How does a small protein grip a surface where greasy aromatic and aliphatic side chains lie beside charged lysines and glutamates? That is the problem posed by this site on PAP11, the probable plastid-lipid-associated protein 11 of Arabidopsis thaliana chloroplasts. The binder is a helical miniprotein of 95 residues.

Target sequence: CSIFANPAQRAKRKLLELISEEDRGLRTQKDPKKRDEIVNAIESMTVIGRSSITTDDSLSATWRLLWTTEKEQLFIIEKAGLFGTTAGDVLQVIDVNKRILNNVITFPPDGVFFVRSDIDIASPQRVNFRFNSAVLRGKNWELPLPPFGKGWFENVYMDGEIRVAKDIRGDYLIVDRAPYNWTESFV

Starting binder: SPETYLEQAKELLREAKELARQAVEEDRAGNYQEALLLYFQAIWKLYRALFELELALEQETDPSRREQLERLIKELEDKIREYLERARQLEEKLS

Folding the sequences together gives this model.
């Protein structure tokens, strides 16, 4: 019952409340005070998640974007209207055993932009990644794009519902587990 | 710096214009699938240029320079819409 929620549950609830009206981060970009509040709440989750293993098989999932500070991703989401659509779900599709990560932005009904990456587990909480290809796909066409880059992210908190991460560039990511699986062979 | 982002955007714009020119040539030759892909490559370059301009605008503090960047951003958005409309027309020809 909620009256007996432990400190971790209270911290998680506060974080989710803080990000709930932020349009996945688009509103936060214009509000440094709100950004600081969210980052402080992330630090609380980092303390709670300290010493946990966040790179085991439970990391394998289709994760949906709830909030981020990453500027390029937010730019793509914000500018979907130029293409006559809106950005749908934004995903990270991870399979630890196959060592893959796909970053996905959906543009209903048929559009998708995705980036394929190879990953390796660097520590109990850190994942290294290397971009290997990118694709922009419409209903009856596909355009390969030349991606380049590598980096890492650390899952500072993960449970059966959400994951909180920070990356090499100092950006933050908060995601939840999608109730579906996404694959690049199915639109 | 704003100047660095602006120079990167100008190079991307130059590349996009060349891709669009090639797309027109392929369209005139009846190579509609190739023309379509060239237009999307051009649109992608314009999209990247737009991102660089947004970064420039974020760092620029001079009101006159900010106004100039805002005008260029609008011009690029208009060009993206133009190329996308042509791409949609080509999709119809291929369907």
């Amino acid at each position: 019952c909620s009256i007996f929620a432990n400190p971790a549950q209270r911290a998680k609830r506060k974080l989710l409340e803080l990000i709930s009206e932020e349009d996945r981060g688009l509103r936060t970009q214009k509000d440094p005070k709100k950004r600081d509040e969210i980052v402080n709440a992330i630090e609380s989750m980092t303390v709670i998640g300290r010493s946990s293993i966040t790179t085991d098989d439970s990391l394998s999932a289709t994760w949906r974007l709830l909030w981020t500070t990453e500027k390029e991703q937010l730019f793509i989401i914000e500018k979907a209207g130029l293409f006559g659509t809106t950005a749908g779900d934004v995903l990270q599709v991870i399979d630890v055993n196959k060592r893959i990560l796909n970053n996905v932005i959906t543009f209903p009904p048929d559009g998708v932009f995705f980036v394929r990456s190879d990953i390796d587990i660097a520590s109990p909480q850190r994942v290294n990644f290397r971009f290997n290809s990118a694709v922009l796909r419409g209903k009856n066409w596909e355009l390969p794009l030349p991606p380049f880059g590598k980096g890492w992210f650390e899952n500072v908190y993960m449970d059966g519902e959400i994951r909180v991460a920070k990356d090499i560039r100092g950006d933050y990511l908060i995601v939840d587990r999608a109730p579906y699986n996404w694959t690049e062979s199915f639109v | 710096s704003p100047e660095t982002y602006l120079e990167q955007a100008k190079e991307l714009l130059r590349e996009a214009k060349e891709l669009a020119r090639q797309a027109v040539e392929e369209d005139r030759a009846g190579n509609y699938q190739e023309a379509l892909l060239l237009y999307f490559q051009a649109i992608w370059k314009l999209y990247r240029a737009l991102f660089e301009l947004e970064l420039a605008l974020e760092q620029e503090t001079d009101p006159s320079r900010r106004e100039q960047l805002e005008r260029l951003i609008k011009e690029l958005e208009d060009k993206i819409r133009e190329y996308l409309e042509r791409a949609r027309q080509l999709e119809e020809k291929l369907s």

Every structure here, and every gain, loss or tie, is computed rather than measured. Each design is made from the best one so far, the incumbent, and compared with it. Residues belong to the binder unless marked as the target's.

Q: What happens with Y47→F and L55→W, both in helix 2?

A: Predicted binding is improved, and this design becomes the incumbent. Y47 hydrogen-bonds to the backbone of target F75 and I76. F47 gives up those bonds but stays nestled among target F75, I76, K79 and F83, surroundings that plausibly suit a plain ring. W55 leans on target K71, which leucine only grazes, while E58 loses its salt bridge to that lysine. Neither edit can be credited alone.

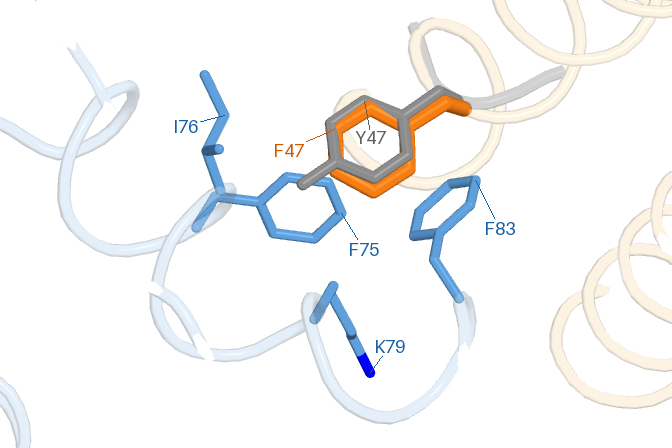
Y47→F beside target F75, I76, K79 and F83, with the old side chain gray, the new one orange and target residues blue. Here and below, any dashes link polar atoms that lie close in one sampled model; some don't hold up in repeat predictions, and the text doesn't count them.

Q: What about W55→L together with R81→W in helix 3?

A: The pair is favored by the calculation and carried forward. With leucine back at 55, the bridge from E58 to target K71 returns, and E54 no longer sits near the like charge of target E78. W81 touches target L82, as arginine does. Either better charge pairing or the greasier side chain at 81 could be responsible.

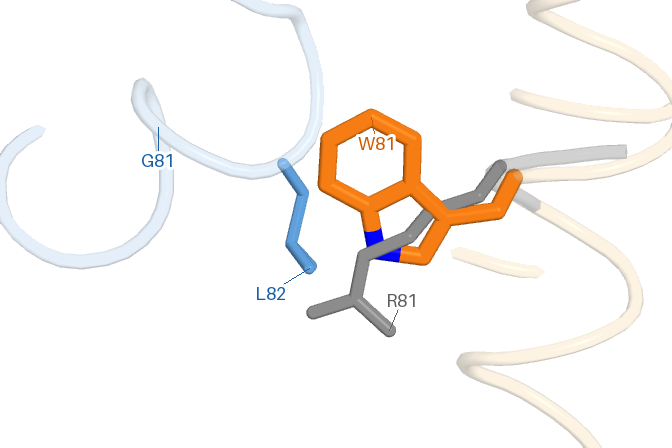
R81→W beside target G81 and L82.

Q: How does E54→Y in helix 2 fare?

A: Predicted binding is essentially unchanged, so the incumbent stays. Tyrosine keeps the contact with target F75 and also lies against target K79, hydrogen-bonding to it. Elsewhere I80 reaches target F83 while W81 leaves target L82, so the changes may cancel.

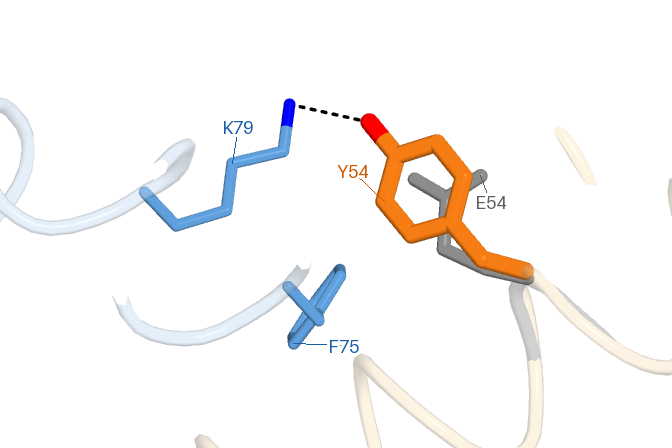
E54→Y with target F75 and K79.

Q: And Q41→R, earlier in the same helix?

A: It is predicted to be harmless but no help, and is not kept. Either side chain rests on target L143, presumably through its methylene groups. New contacts appear elsewhere, including a salt bridge from R48 to target E72, yet they bring no evident benefit.

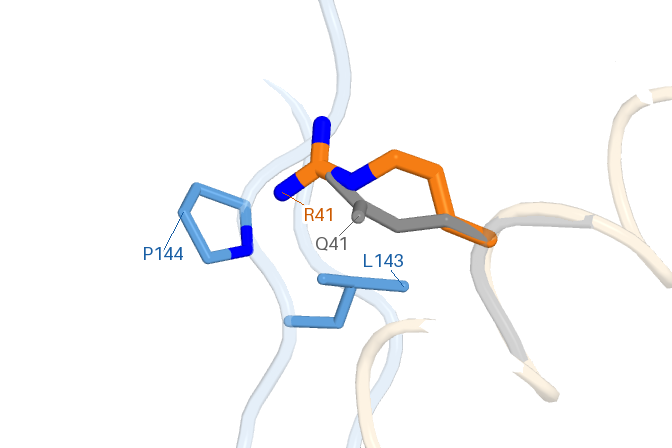
Q41→R with target L143 and P144.

Q: What does W81→Y do?

A: It gives a predicted gain, and Y81 joins the incumbent. Both rings lie against target L82. The smaller, more polar tyrosine may sit more comfortably there, but the contacts do not explain the difference.

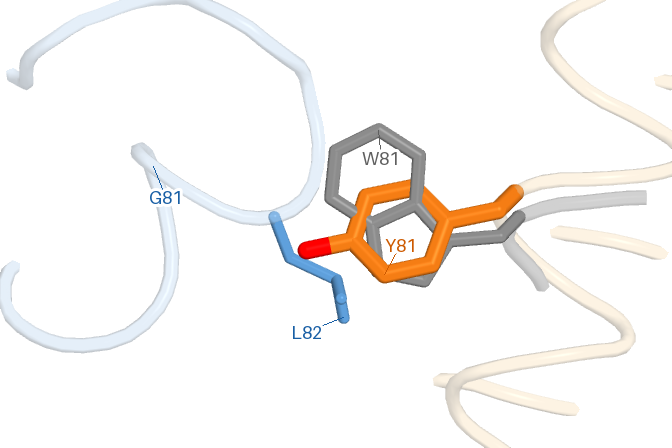
W81→Y near target G81 and L82.

Q: What follows from combining E54→Q with Y81→R?

A: The design is about level by the score, and the incumbent stands. Q54 still touches target F75 but, being neutral, loses the salt bridge that E54 makes to target K79 in the incumbent. R81 keeps the contact with target L82. The bridge looks dispensable, unless one edit masks the other.

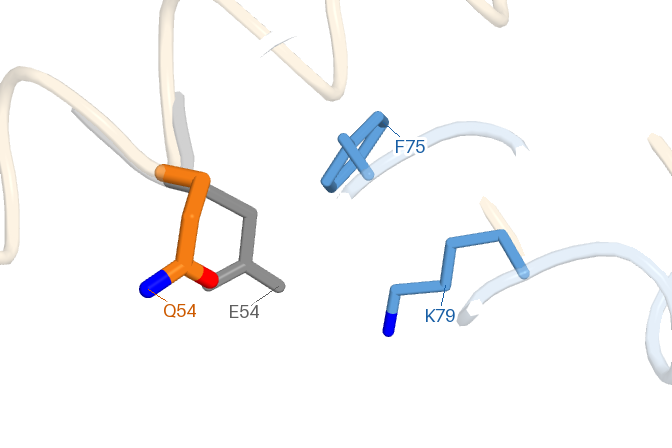
E54→Q with target F75 and K79.

Q: Suppose Y81→R is paired with R48→M in helix 2?

A: This is slightly superior by the score, and both edits are kept. Neither arginine nor methionine at 48 has a lasting contact with the target, and position 81 meets target L82 as before. The contacts leave this small gain unexplained.

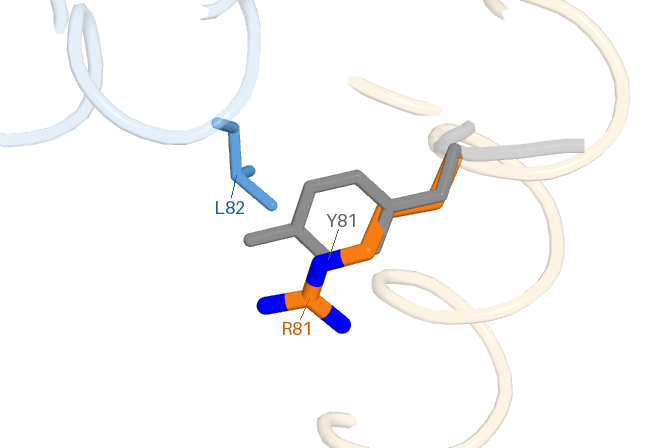
Y81→R beside target L82.

Q: What comes of F47→W with M48→R?

A: A large predicted loss, so both are discarded. W47 still meets target F75, I76 and F83 but loses target K79, and R88 no longer hydrogen-bonds to the backbone of target F83. Position 48 stays out of steady contact. Since earlier incumbents carry R48, the likelier cause is an indole too bulky for the space at 47, though that edit is not tested alone.

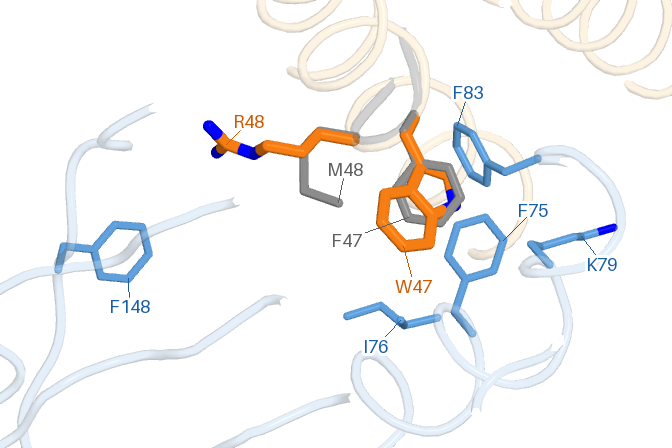
F47→W and M48→R with target F75, I76, K79, F83 and F148.

Q: How do F51→K in helix 2 and R81→W work out?

A: They are strongly disfavored by the calculation, and the incumbent remains. F51 lies across target K71, E72 and F75. In the edited design the binder shifts position, leaving K51 against target F148 and near the like charge of target R169. W81 contacts target K79 in place of target L82. F40 and Q33 find new partners, but I43 and F47 both lose target F83. W81 is tolerated in an earlier incumbent, which points to the exchange of a ring for a charge at 51 as the probable cause.

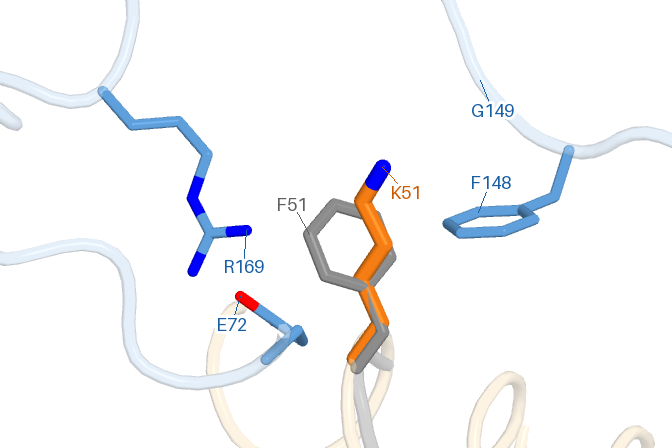
F51→K, with the old binder laid onto the new pose, near target E72, F148, G149 and R169.

Q: What is the effect of M48→R with I80→F in helix 3?

A: Predicted binding is slightly improved, making this the incumbent. F80 touches target L82 and F83, as isoleucine does, and its ring may cover that hydrophobic pair more fully. Position 48 still has no steady partner, although its share in the result is not isolated. E54 loses its bridge to target K79, and R81 parts from target L82.

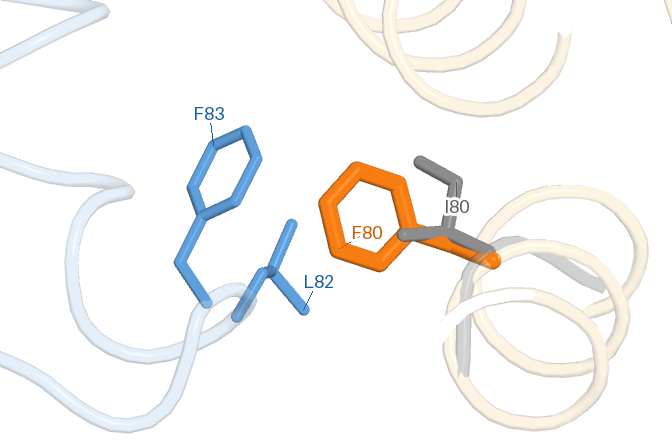
I80→F with target L82 and F83.

Q: What if the ring moves one helical turn, through F80→I and L84→F?

A: The calculation is indifferent, and the incumbent is retained. Position 80 keeps both its neighbors, and F84 meets target F83 as leucine does. The contacts just lost by E54 and R81 return, but R88 loses its hydrogen bond to the target backbone, perhaps an even trade.

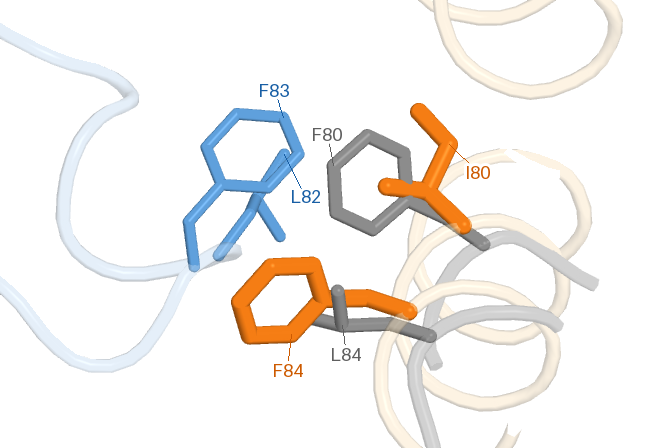
F80→I and L84→F with target L82 and F83.

Q: And F80→I alongside R88→W, further along helix 3?

A: Predicted binding is about unchanged, so neither edit is adopted. W88 replaces the hydrogen bond to the backbone of target F83 with packing against that residue, while I80 only brushes target L82. Salt bridges form from E54 to target K79 and from E92 to target K139, possibly offsetting the thinner contact at 80.

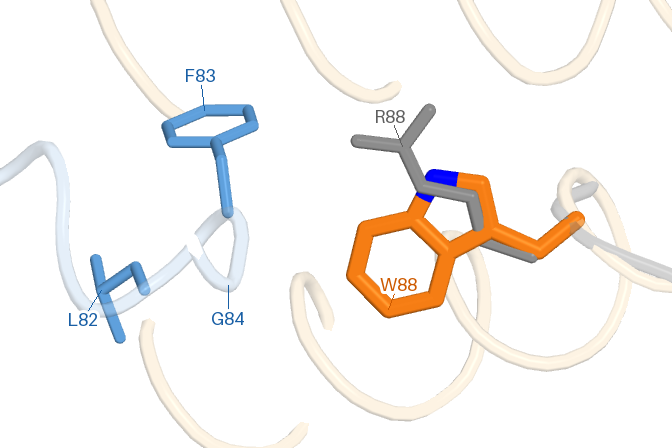
R88→W with target L82, F83 and G84.

Q: Where does F40→Y in helix 2 lead?

A: The edit is predicted to be neutral, and F40 stays. Either ring lies against target W141, and the added hydroxyl finds no hydrogen-bond partner on the target. E91 loses a hydrogen bond to the backbone of target K139 at no apparent cost.

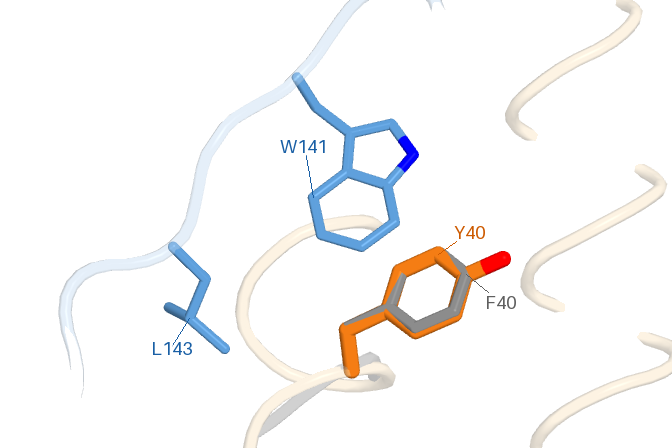
F40→Y with target W141 and L143.

Q: What results from W44→Y and R48→W, a turn apart in helix 2?

A: Together they are predicted to be slightly helpful, and both are kept. The smaller Y44 holds on to target F113 and L145 but no longer reaches target L136. W48 settles against target E72 and I76, where arginine has no steady hold. That added packing is a plausible source of the gain, but the two edits are not separated.

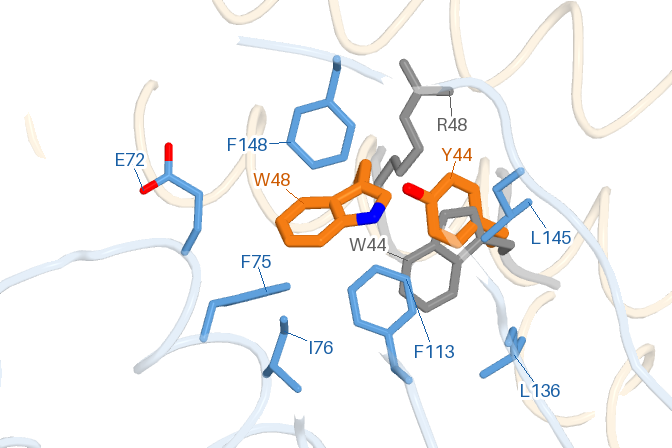
W44→Y and R48→W with target E72, F75, I76, F113, L136, L145 and F148.

Q: Which design is best overall?

A: This last one, which is far superior to the start by the score. Its net edits are W44→Y, Y47→F, R48→W and I80→F, and its interface is modelled with confidence.

Final binder: SPETYLEQAKELLREAKELARQAVEEDRAGNYQEALLLYFQAIYKLFWALFELELALEQETDPSRREQLERLIKELEDKFREYLERARQLEEKLS

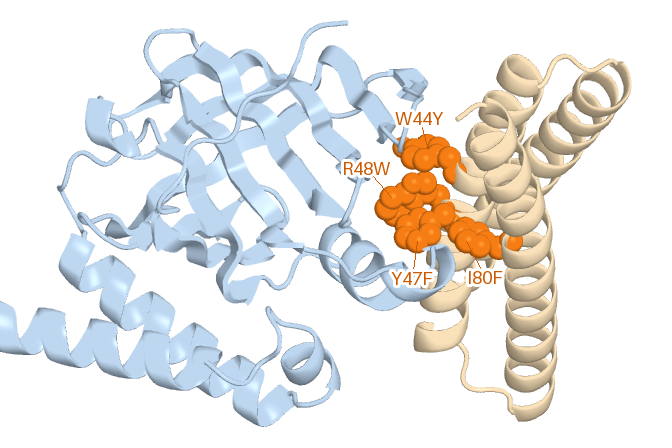
The final complex, with the target pale blue, the binder pale orange and side chains that differ from the start as orange spheres.

Q: What does this target want from a binder?

A: The predictions favor an aromatic face on helix 2. At its center, F47 sits among target F75, I76, K79 and F83, and F51 covers target K71, E72 and F75. Beside them, Y44 and W48 are mildly favored as a pair. L36, L37, Q41 and a ring at 40, either F or Y, cover target W141 and L143.

On helix 3, the favored design sets hydrophobic F80 and L84 against the patch formed by target L82 and F83, while position 81 accepts R, W or Y. Polar links run from E58 to target K71, from R88 to the backbone of target F83, and from E91 to target K139 and W141, but extra salt bridges and hydrogen bonds bring no reliable predicted gain. The edits to avoid, each inferred from a paired change, are enlarging F47 to tryptophan and replacing the ring at 51 with lysine.